Substitutions in a nanobody against a DUF2288 domain-containing protein

The starting design was a 124-residue nanobody (VHH) that could not be placed with confidence on its target, a DUF2288 domain-containing protein from Pseudomonadota. All structures and binding effects described here were predicted by computation, and none was measured in a laboratory.

Target sequence: MTEPIELMRAKLNTETAKTDWAELRPFFAKGQLIKVDNRLDLVDVAAHIAADDTESVREWMMSGQLVKLDDKTALDWEERKPAIWTVVLAPWILVQERGH

Starting nanobody: QVQLQESGGGLVQAGGSLRLSCAASEHTDSYLSLGWFRQAPGKEREFVAAIRQIGGNTYYADSVKGRFTISRDNAKRTQYLQMSSLKPEDTAVYYCAASDGWVRPNRAKEYDYWGQGTQVTVSS

Predicted complex (target, then binder):
């Protein structure tokens, strides 16, 4: 458990990208964006999903900290064009607006 | 409302192969968990296989591990169960299932959407 997660975190940290909403919009249209609460570490969440830590992922989803991106947030991001951090877990993209 | 439709069942001799398909009626690539269950007459529904849409992790019941492979094609909104080395004890109605949530793979009650089932009969 711990060793596989730490390896995944290291790999995913190098693959994290700052991305404009315009590049993400096609994936939103396909329902492929997952919003990560700004209180969570994006890379850590991605690592737990990849390592299939079922209970942690379930807890985040049940508490609303890990949710499919909704229309309200997409409209907000279209208007404000904030910096968005991403981690790809194909075909899905985890997205986070830090400090918001 | 999402509806699931299984196909590909039928009669096959022991040792044979079948591929089951499960198609969604709506444009939703947003399922987080996809699974297959089966039920033989007089028995409880049992877990067969599952796949996570995010991360792609797969799960198999011990009785089918190494013989069955679950996969998906998101462009066609279809999941597949490739069954090989079939045995008479694999005879059952096979159901596909899906959930918007992060279910425990082998917990049938946690899946939100179910197909109507397709019969697989394996003769000796």
């Amino acid at each position: 458990m711990t060793e596989p997660i730490e390896l995944m975190r290291a790999k995913l940290n190098t693959e994290t990208a700052k991305t404009d909403w315009a590049e993400l919009r096609p994936f939103f249209a396909k329902g492929q964006l997952i919003k990560v609460d700004n209180r969570l570490d994006l890379v850590d969440v991605a690592a737990h999903i990849a390592a299939d830590d079922t209970e942690s992922v379930r807890e985040w989803m049940m508490s609303g900290q890990l949710v499919k991106l909704d229309d309200k947030t997409a409209l907000d991001w279209e208007e404000r064009k904030p910096a968005i951090w991403t981690v790809v877990l194909a075909p899905w993209i985890l997205v986070q607006e830090r400090g918001h | 409302q999402v509806q699931l439709q299984e196909s590909g069942g039928g009669l096959v001799q022991a040792g044979g192969s079948l591929r089951l398909s499960c198609a969604a009626s709506e444009h939703t690539d947003s399922y987080l968990s996809l699974g297959w269950f089966r039920q033989a007459p007089g028995k409880e529904r049992e877990f067969v296989a599952a796949i996570r849409q995010i991360g792609g992790n797969t799960y198999y019941a011990d009785s089918v591990k190494g013989r069955f492979t679950i996969s998906r094609d998101n462009a066609k909104r279809t999941q597949y169960l490739q069954m090989s080395s079939l045995k008479p004890e694999d005879t059952a109605v096979y159901y596909c299932a899906a959930s918007d949530g992060w279910v425990r793979p082998n917990r049938a009650k946690e899946y939100d959407y179910w197909g109507q089932g397709t019969q697989v009969t394996v003769s000796s």

Residues are numbered sequentially along each chain, not by an antibody scheme. Each mutant was made from, and compared with, the parent sequence, meaning the best design up to that point.

Mutant 1. Trp102Met exchanged a large aromatic ring in the binder's CDR3 for a flexible, sulfur-containing chain. With the starting pose uncertain, Trp102 had no known partners. The mutant ranked lower, and tryptophan stayed. Its pose was also uncertain, so no contact could explain the difference.

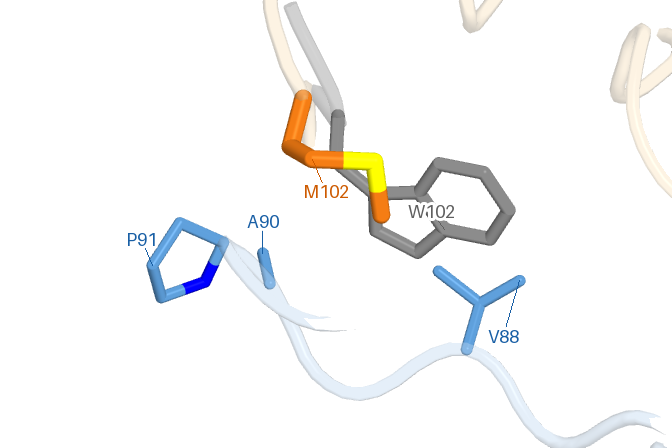
Trp102Met near target Val88, Ala90 and Pro91, with the old binder laid onto the new pose (old side chain gray, new one orange, target residues blue). In every panel, a dashed line is a polar contact in that particular model; the text goes by what most predictions agree on, which may be fewer bonds.

Mutant 2. Tyr59Arg put a positive charge in CDR2, where the tyrosine likewise had no assignable contacts. This mutant came out ahead in the prediction and became the parent sequence. Arg59 formed a salt bridge with target Asp52 and a hydrogen bond to that residue's backbone. Gripping both parts of one acidic loop residue probably helped settle the nanobody into a defined position.

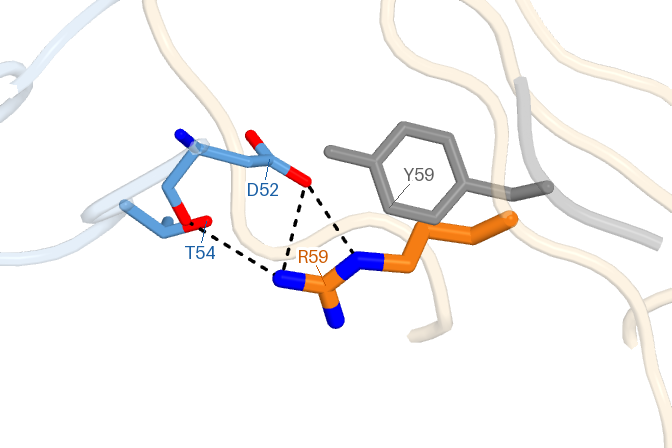
Tyr59Arg with target Asp52 and Thr54.

Mutant 3. Leu32Gly removed a CDR1 side chain that rested against Met61 on a target helix. The substitution was predicted to destabilize the complex greatly and was dropped. The pose became unreliable. Glycine offers no surface for a methionine to lie against, and its extra flexibility may also have loosened the loop.

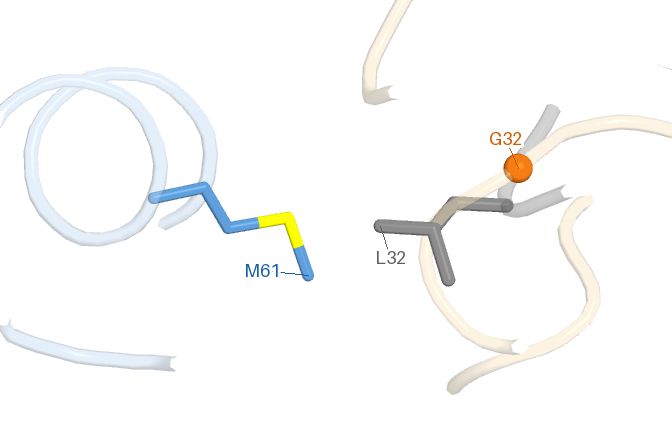
Leu32Gly with target Met61.

Mutant 4. Arg104Tyr altered a CDR3 residue that formed a salt bridge with target Glu55 and lay along target Arg58, despite their like charges. The mutant ranked far lower, so arginine remained. No dependable pose emerged. Tyrosine could in principle stack against an arginine, but it has no charge to offer Glu55, which may have been part of the cost.

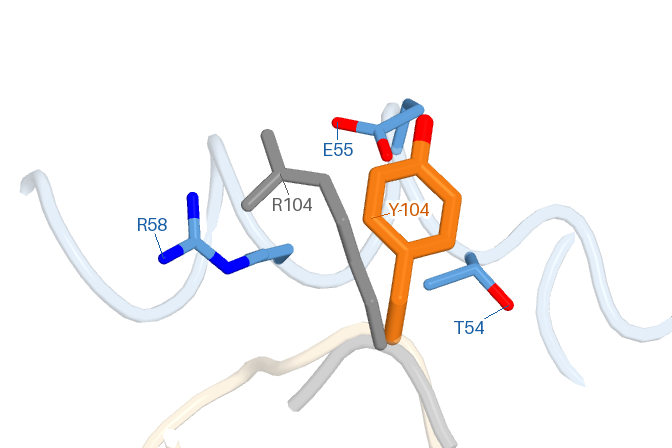
Arg104Tyr laid onto the parent's pose, with target Thr54, Glu55 and Arg58.

Mutant 5. Asn57Ile made a polar CDR2 position hydrophobic. Asn57 had hydrogen-bonded to the backbone of target Ile49 and Ala50 while leaning on target Asp52. The change was predicted to be very harmful and was not kept. The binder's placement became uncertain, plausibly because isoleucine's branched side chain cannot hydrogen-bond to the backbone at this helix end.

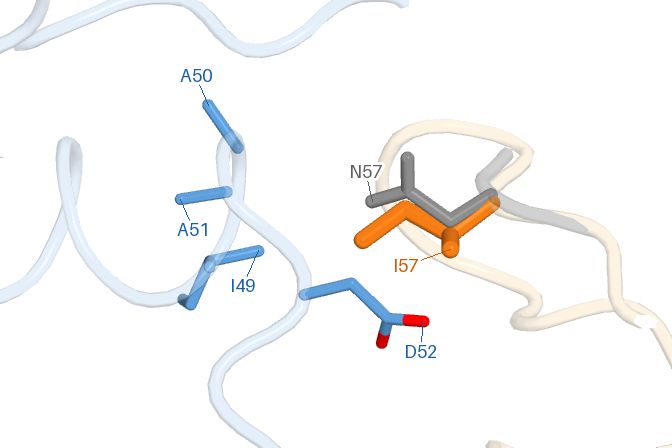
Asn57Ile laid onto the parent's pose, with target Ile49, Ala50, Ala51 and Asp52.

Mutant 6. Arg59Val replaced the binder arginine that held target Asp52 by both side chain and backbone. The mutant came out behind in the prediction, and Arg59 was retained. Valine only grazed Asp52. Together with the original tyrosine, this suggested that the position benefited from a long, positively charged side chain.

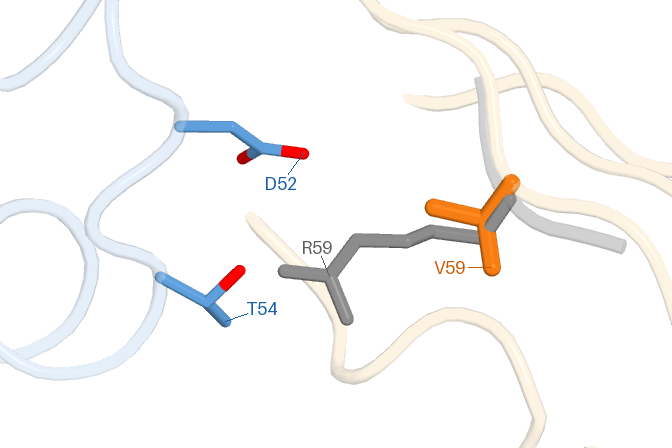
Arg59Val with target Asp52 and Thr54.

Mutant 7. Arg104Asn substituted a short, neutral amide for the binder residue that met target Glu55 and Arg58. It ranked lower than the parent sequence and was set aside. The model gave no trustworthy pose. Asparagine can form hydrogen bonds, but it probably lacked the reach and charge to engage both helix residues.

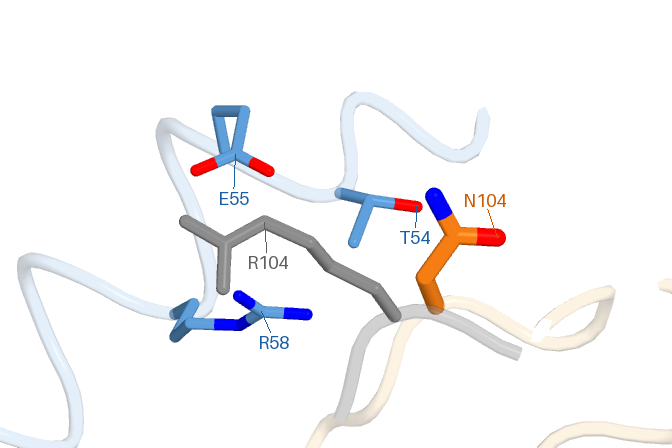
Arg104Asn with target Thr54, Glu55 and Arg58.

Mutant 8. Asp29Tyr placed an aromatic ring in CDR1, where the aspartate only brushed target Trp92. The ranking was essentially unchanged, and the parent sequence stood. Tyr29 lay against target Gln32, Pro91 and Trp92, and the backbone of binder Ser30 gained a hydrogen bond to target Lys68. The contacts did not explain why this added surface brought no predicted gain.

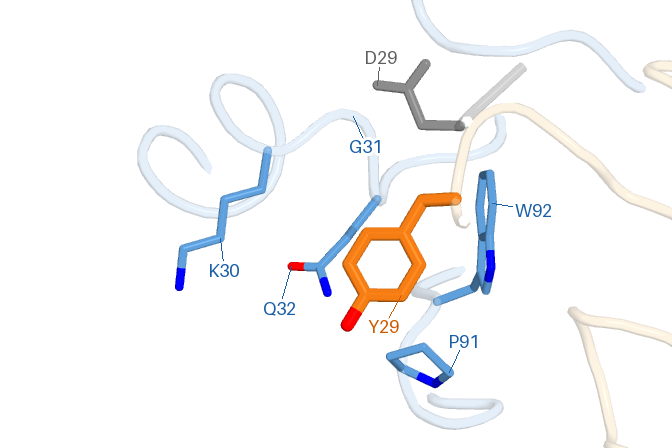
Asp29Tyr with target Lys30, Gly31, Gln32, Pro91 and Trp92.

Mutant 9. Arg104Lys kept the positive charge of the binder side chain that paired with target Glu55 and ran beside Arg58. The complex was predicted to be strongly destabilized, and the substitution was discarded. The pose was no longer well defined. Charge alone thus seemed insufficient: arginine's flat guanidinium group can share hydrogen bonds in several directions and stack against another arginine, as lysine's amine cannot.

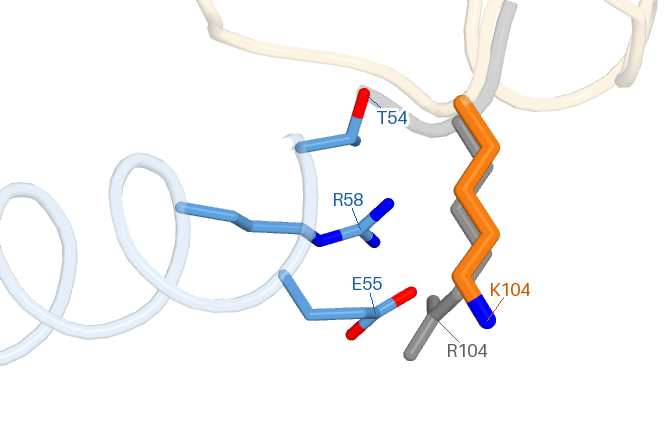
Arg104Lys with target Thr54, Glu55 and Arg58.

Mutant 10. Arg52Trp changed the binder's Arg52, in CDR2, which formed a salt bridge with the target's Asp52 and a hydrogen bond with target Thr54. This mutant fell far behind in the prediction, and the arginine stayed. It could not be positioned reliably. A bulky, uncharged indole was probably a poor match for this acidic, polar spot.

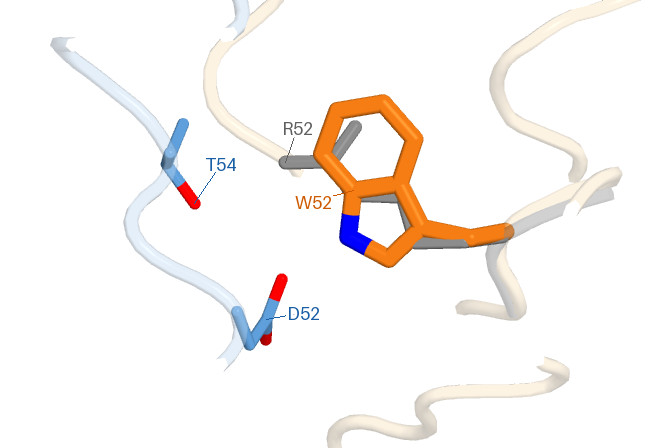
Binder Arg52Trp laid onto the parent's pose, with target Asp52 and Thr54.

Mutant 11. Arg104Ser left only a small hydroxyl-bearing side chain where the binder had reached target Glu55 and Arg58. It was predicted to be very harmful and was not carried forward. The pose was again indeterminate, and serine was presumably too short to replace either contact. Nothing in the contacts showed why it fared worse than asparagine.

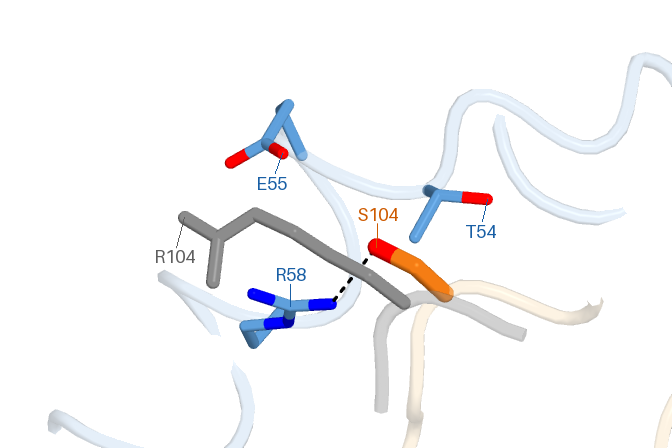
Arg104Ser with target Thr54, Glu55 and Arg58.

Mutant 12. Trp102Phe trimmed a CDR3 ring that, in the parent sequence, nestled against target Ile49, Thr54, Val57, Arg58 and Met61, with a backbone hydrogen bond linking the residue to Arg58. The mutant ranked far lower, leaving tryptophan in place. Confidence in the pose was lost. Since methionine had also ranked lower, in the starting background, this helical patch appeared to need the breadth of an indole and not just any hydrophobic group.

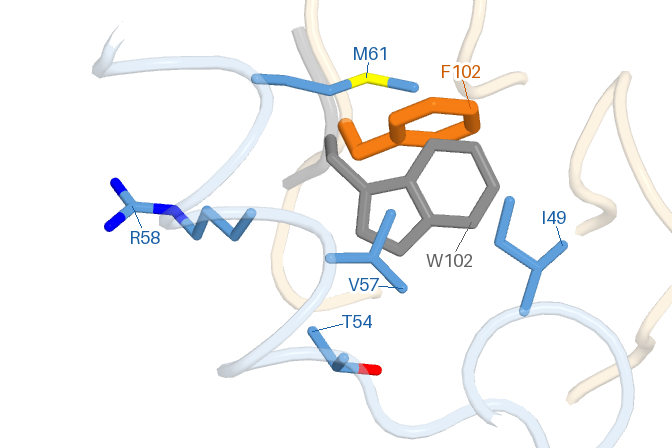
Trp102Phe laid onto the parent's pose, with target Ile49, Thr54, Val57, Arg58 and Met61.

Mutant 13. Asp29Glu lengthened by one carbon the CDR1 acid that skimmed target Trp92. The substitution was predicted to be harmless, though no improvement, and Asp29 remained. Glu29 made slight contact with target Gln32 and Trp92, and the hydrogen bond from the binder's Ser30 backbone to target Lys68 reappeared. With acidic and aromatic residues ranking alike, position 29 seemed peripheral.

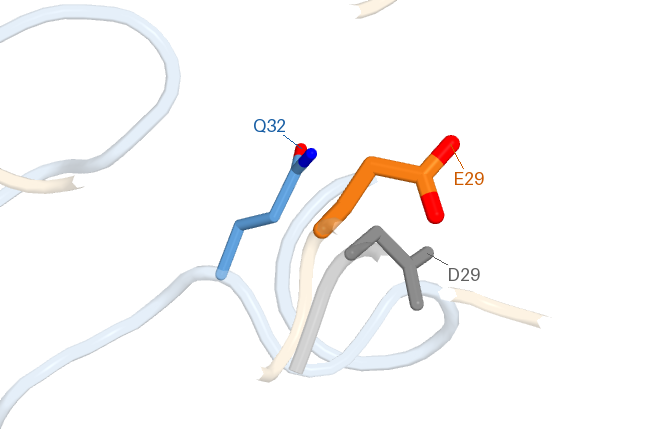
Asp29Glu with target Gln32, the old binder laid onto the new pose.

Mutant 14. Asn57Ser shortened the CDR2 residue that bonded to the backbone of target Ile49 and Ala50 and touched Asp52. The mutant came out about level in the prediction and did not displace the parent sequence. Ser57 kept the Ala50 hydrogen bond and the Asp52 contact, but not the bond to Ile49. Set beside isoleucine, this implied that a small polar residue making one such bond was enough.

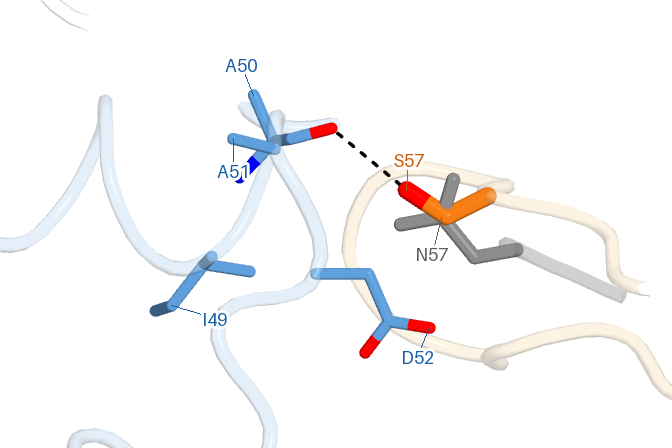
Asn57Ser with target Ile49, Ala50, Ala51 and Asp52.

Mutant 15. Val103Pro altered a CDR3 residue in only glancing contact with target Thr54 and Arg58. It was predicted to stabilize the complex, and the mutant became the parent sequence. Pro103 itself merely brushed Thr54. Elsewhere, target Lys68 gained a salt bridge with binder Asp100, a contact with Leu32 and a hydrogen bond to the Ser30 backbone, while binder Arg104 lost its salt bridge with target Glu55. Proline restricts the backbone, so it may have acted by shaping CDR3. The Ser30 bond was unlikely to be the whole reason, having appeared twice without benefit.

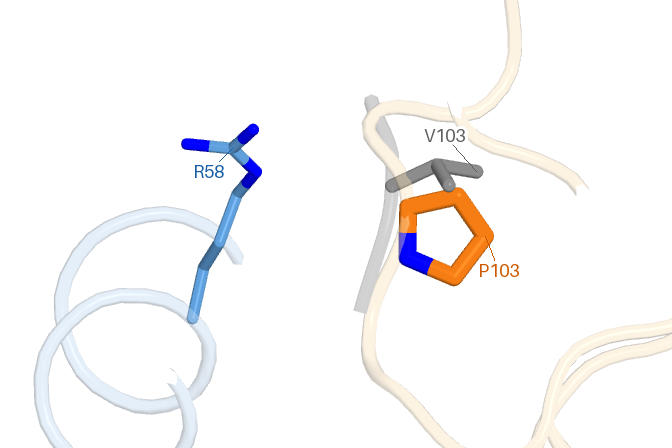
Val103Pro with target Arg58.

Mutant 16. Gly55Tyr added a large side chain at a CDR2 position that had no consistent contact with the target. The mutant ranked far higher and was adopted as the parent sequence. Tyr55 settled against target Ala50, on a helix, and Leu89, on a strand. Binder Asn57 regained its hydrogen bond to the target's Ile49 backbone and Arg104 its salt bridge with target Glu55, while binder Trp102 lost a hydrogen bond to target Asp52. The ring probably helped by covering hydrophobic surface that glycine had left bare.

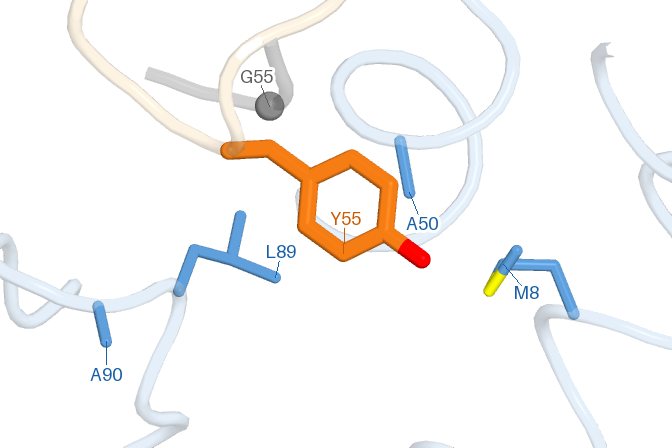
Gly55Tyr with target Met8, Ala50, Leu89 and Ala90.

Mutant 17. Arg104Leu put a hydrophobic side chain in place of the binder arginine, which was again paired with target Glu55 and lying along Arg58. The mutant came out far behind in the prediction and was dropped. No reliable pose remained. Leucine was probably ill suited to two charged neighbours. Yet the Val103Pro mutant had improved without the Glu55 bridge, so arginine's value likely lay in its shape as well as that charge pair.

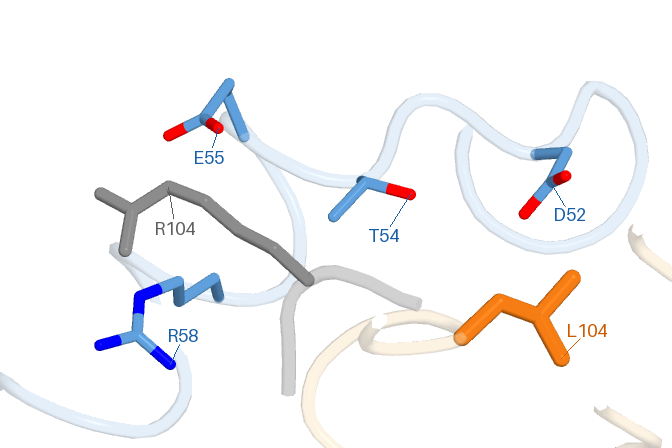
Arg104Leu laid onto the parent's pose, with target Asp52, Thr54, Glu55 and Arg58.

The best design overall was mutant 16, carrying Gly55Tyr, Tyr59Arg and Val103Pro. It ranked far higher than the starting design, and its interface was predicted with confidence.

Final nanobody: QVQLQESGGGLVQAGGSLRLSCAASEHTDSYLSLGWFRQAPGKEREFVAAIRQIYGNTRYADSVKGRFTISRDNAKRTQYLQMSSLKPEDTAVYYCAASDGWPRPNRAKEYDYWGQGTQVTVSS

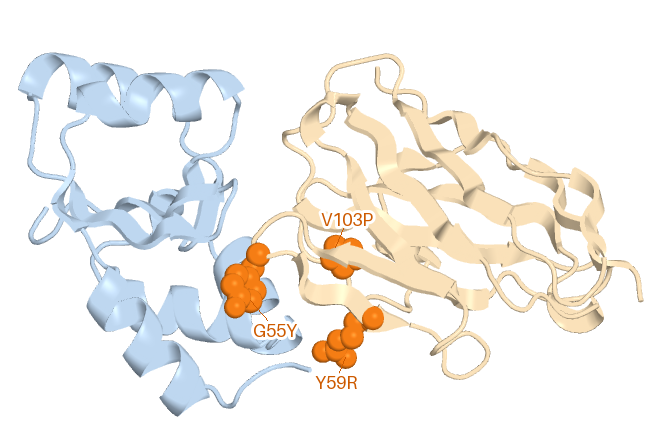
The whole final complex, with the target pale blue, the binder pale orange and the side chains that differ from the start as orange spheres.

For this target, the predictions favored broad hydrophobic side chains flanked by well-placed arginines. The binder needed tryptophan at 102 over target Ile49, Thr54, Val57, Arg58 and Met61, leucine at 32 against Met61, Lys68 and Trp92, and tyrosine at 55 over Ala50 and Leu89. Around the target's Asp52, they favored binder arginines at 52 and 59 and a small hydrogen-bonding residue, asparagine or serine, at 57. Arginine at 104, facing target Glu55 and Arg58, outranked every replacement, and proline was preferred to valine at 103.

Other modelled contacts were never tested by substitution. Binder Ile54 lay against target Ile34, Ile49, Leu89 and Trp92, and binder Gln53 against Trp92, while Asp100 and Glu110 formed salt bridges with target Lys68 and Arg58, respectively.

The predictions argued against shrinking the binder's side chains at 32 or 102, placing hydrophobic residues at 52, 57 or 59, and treating lysine as a stand-in for Arg104. Position 29 tolerated both substitutions tried there, but extra contact at that position brought no predicted benefit.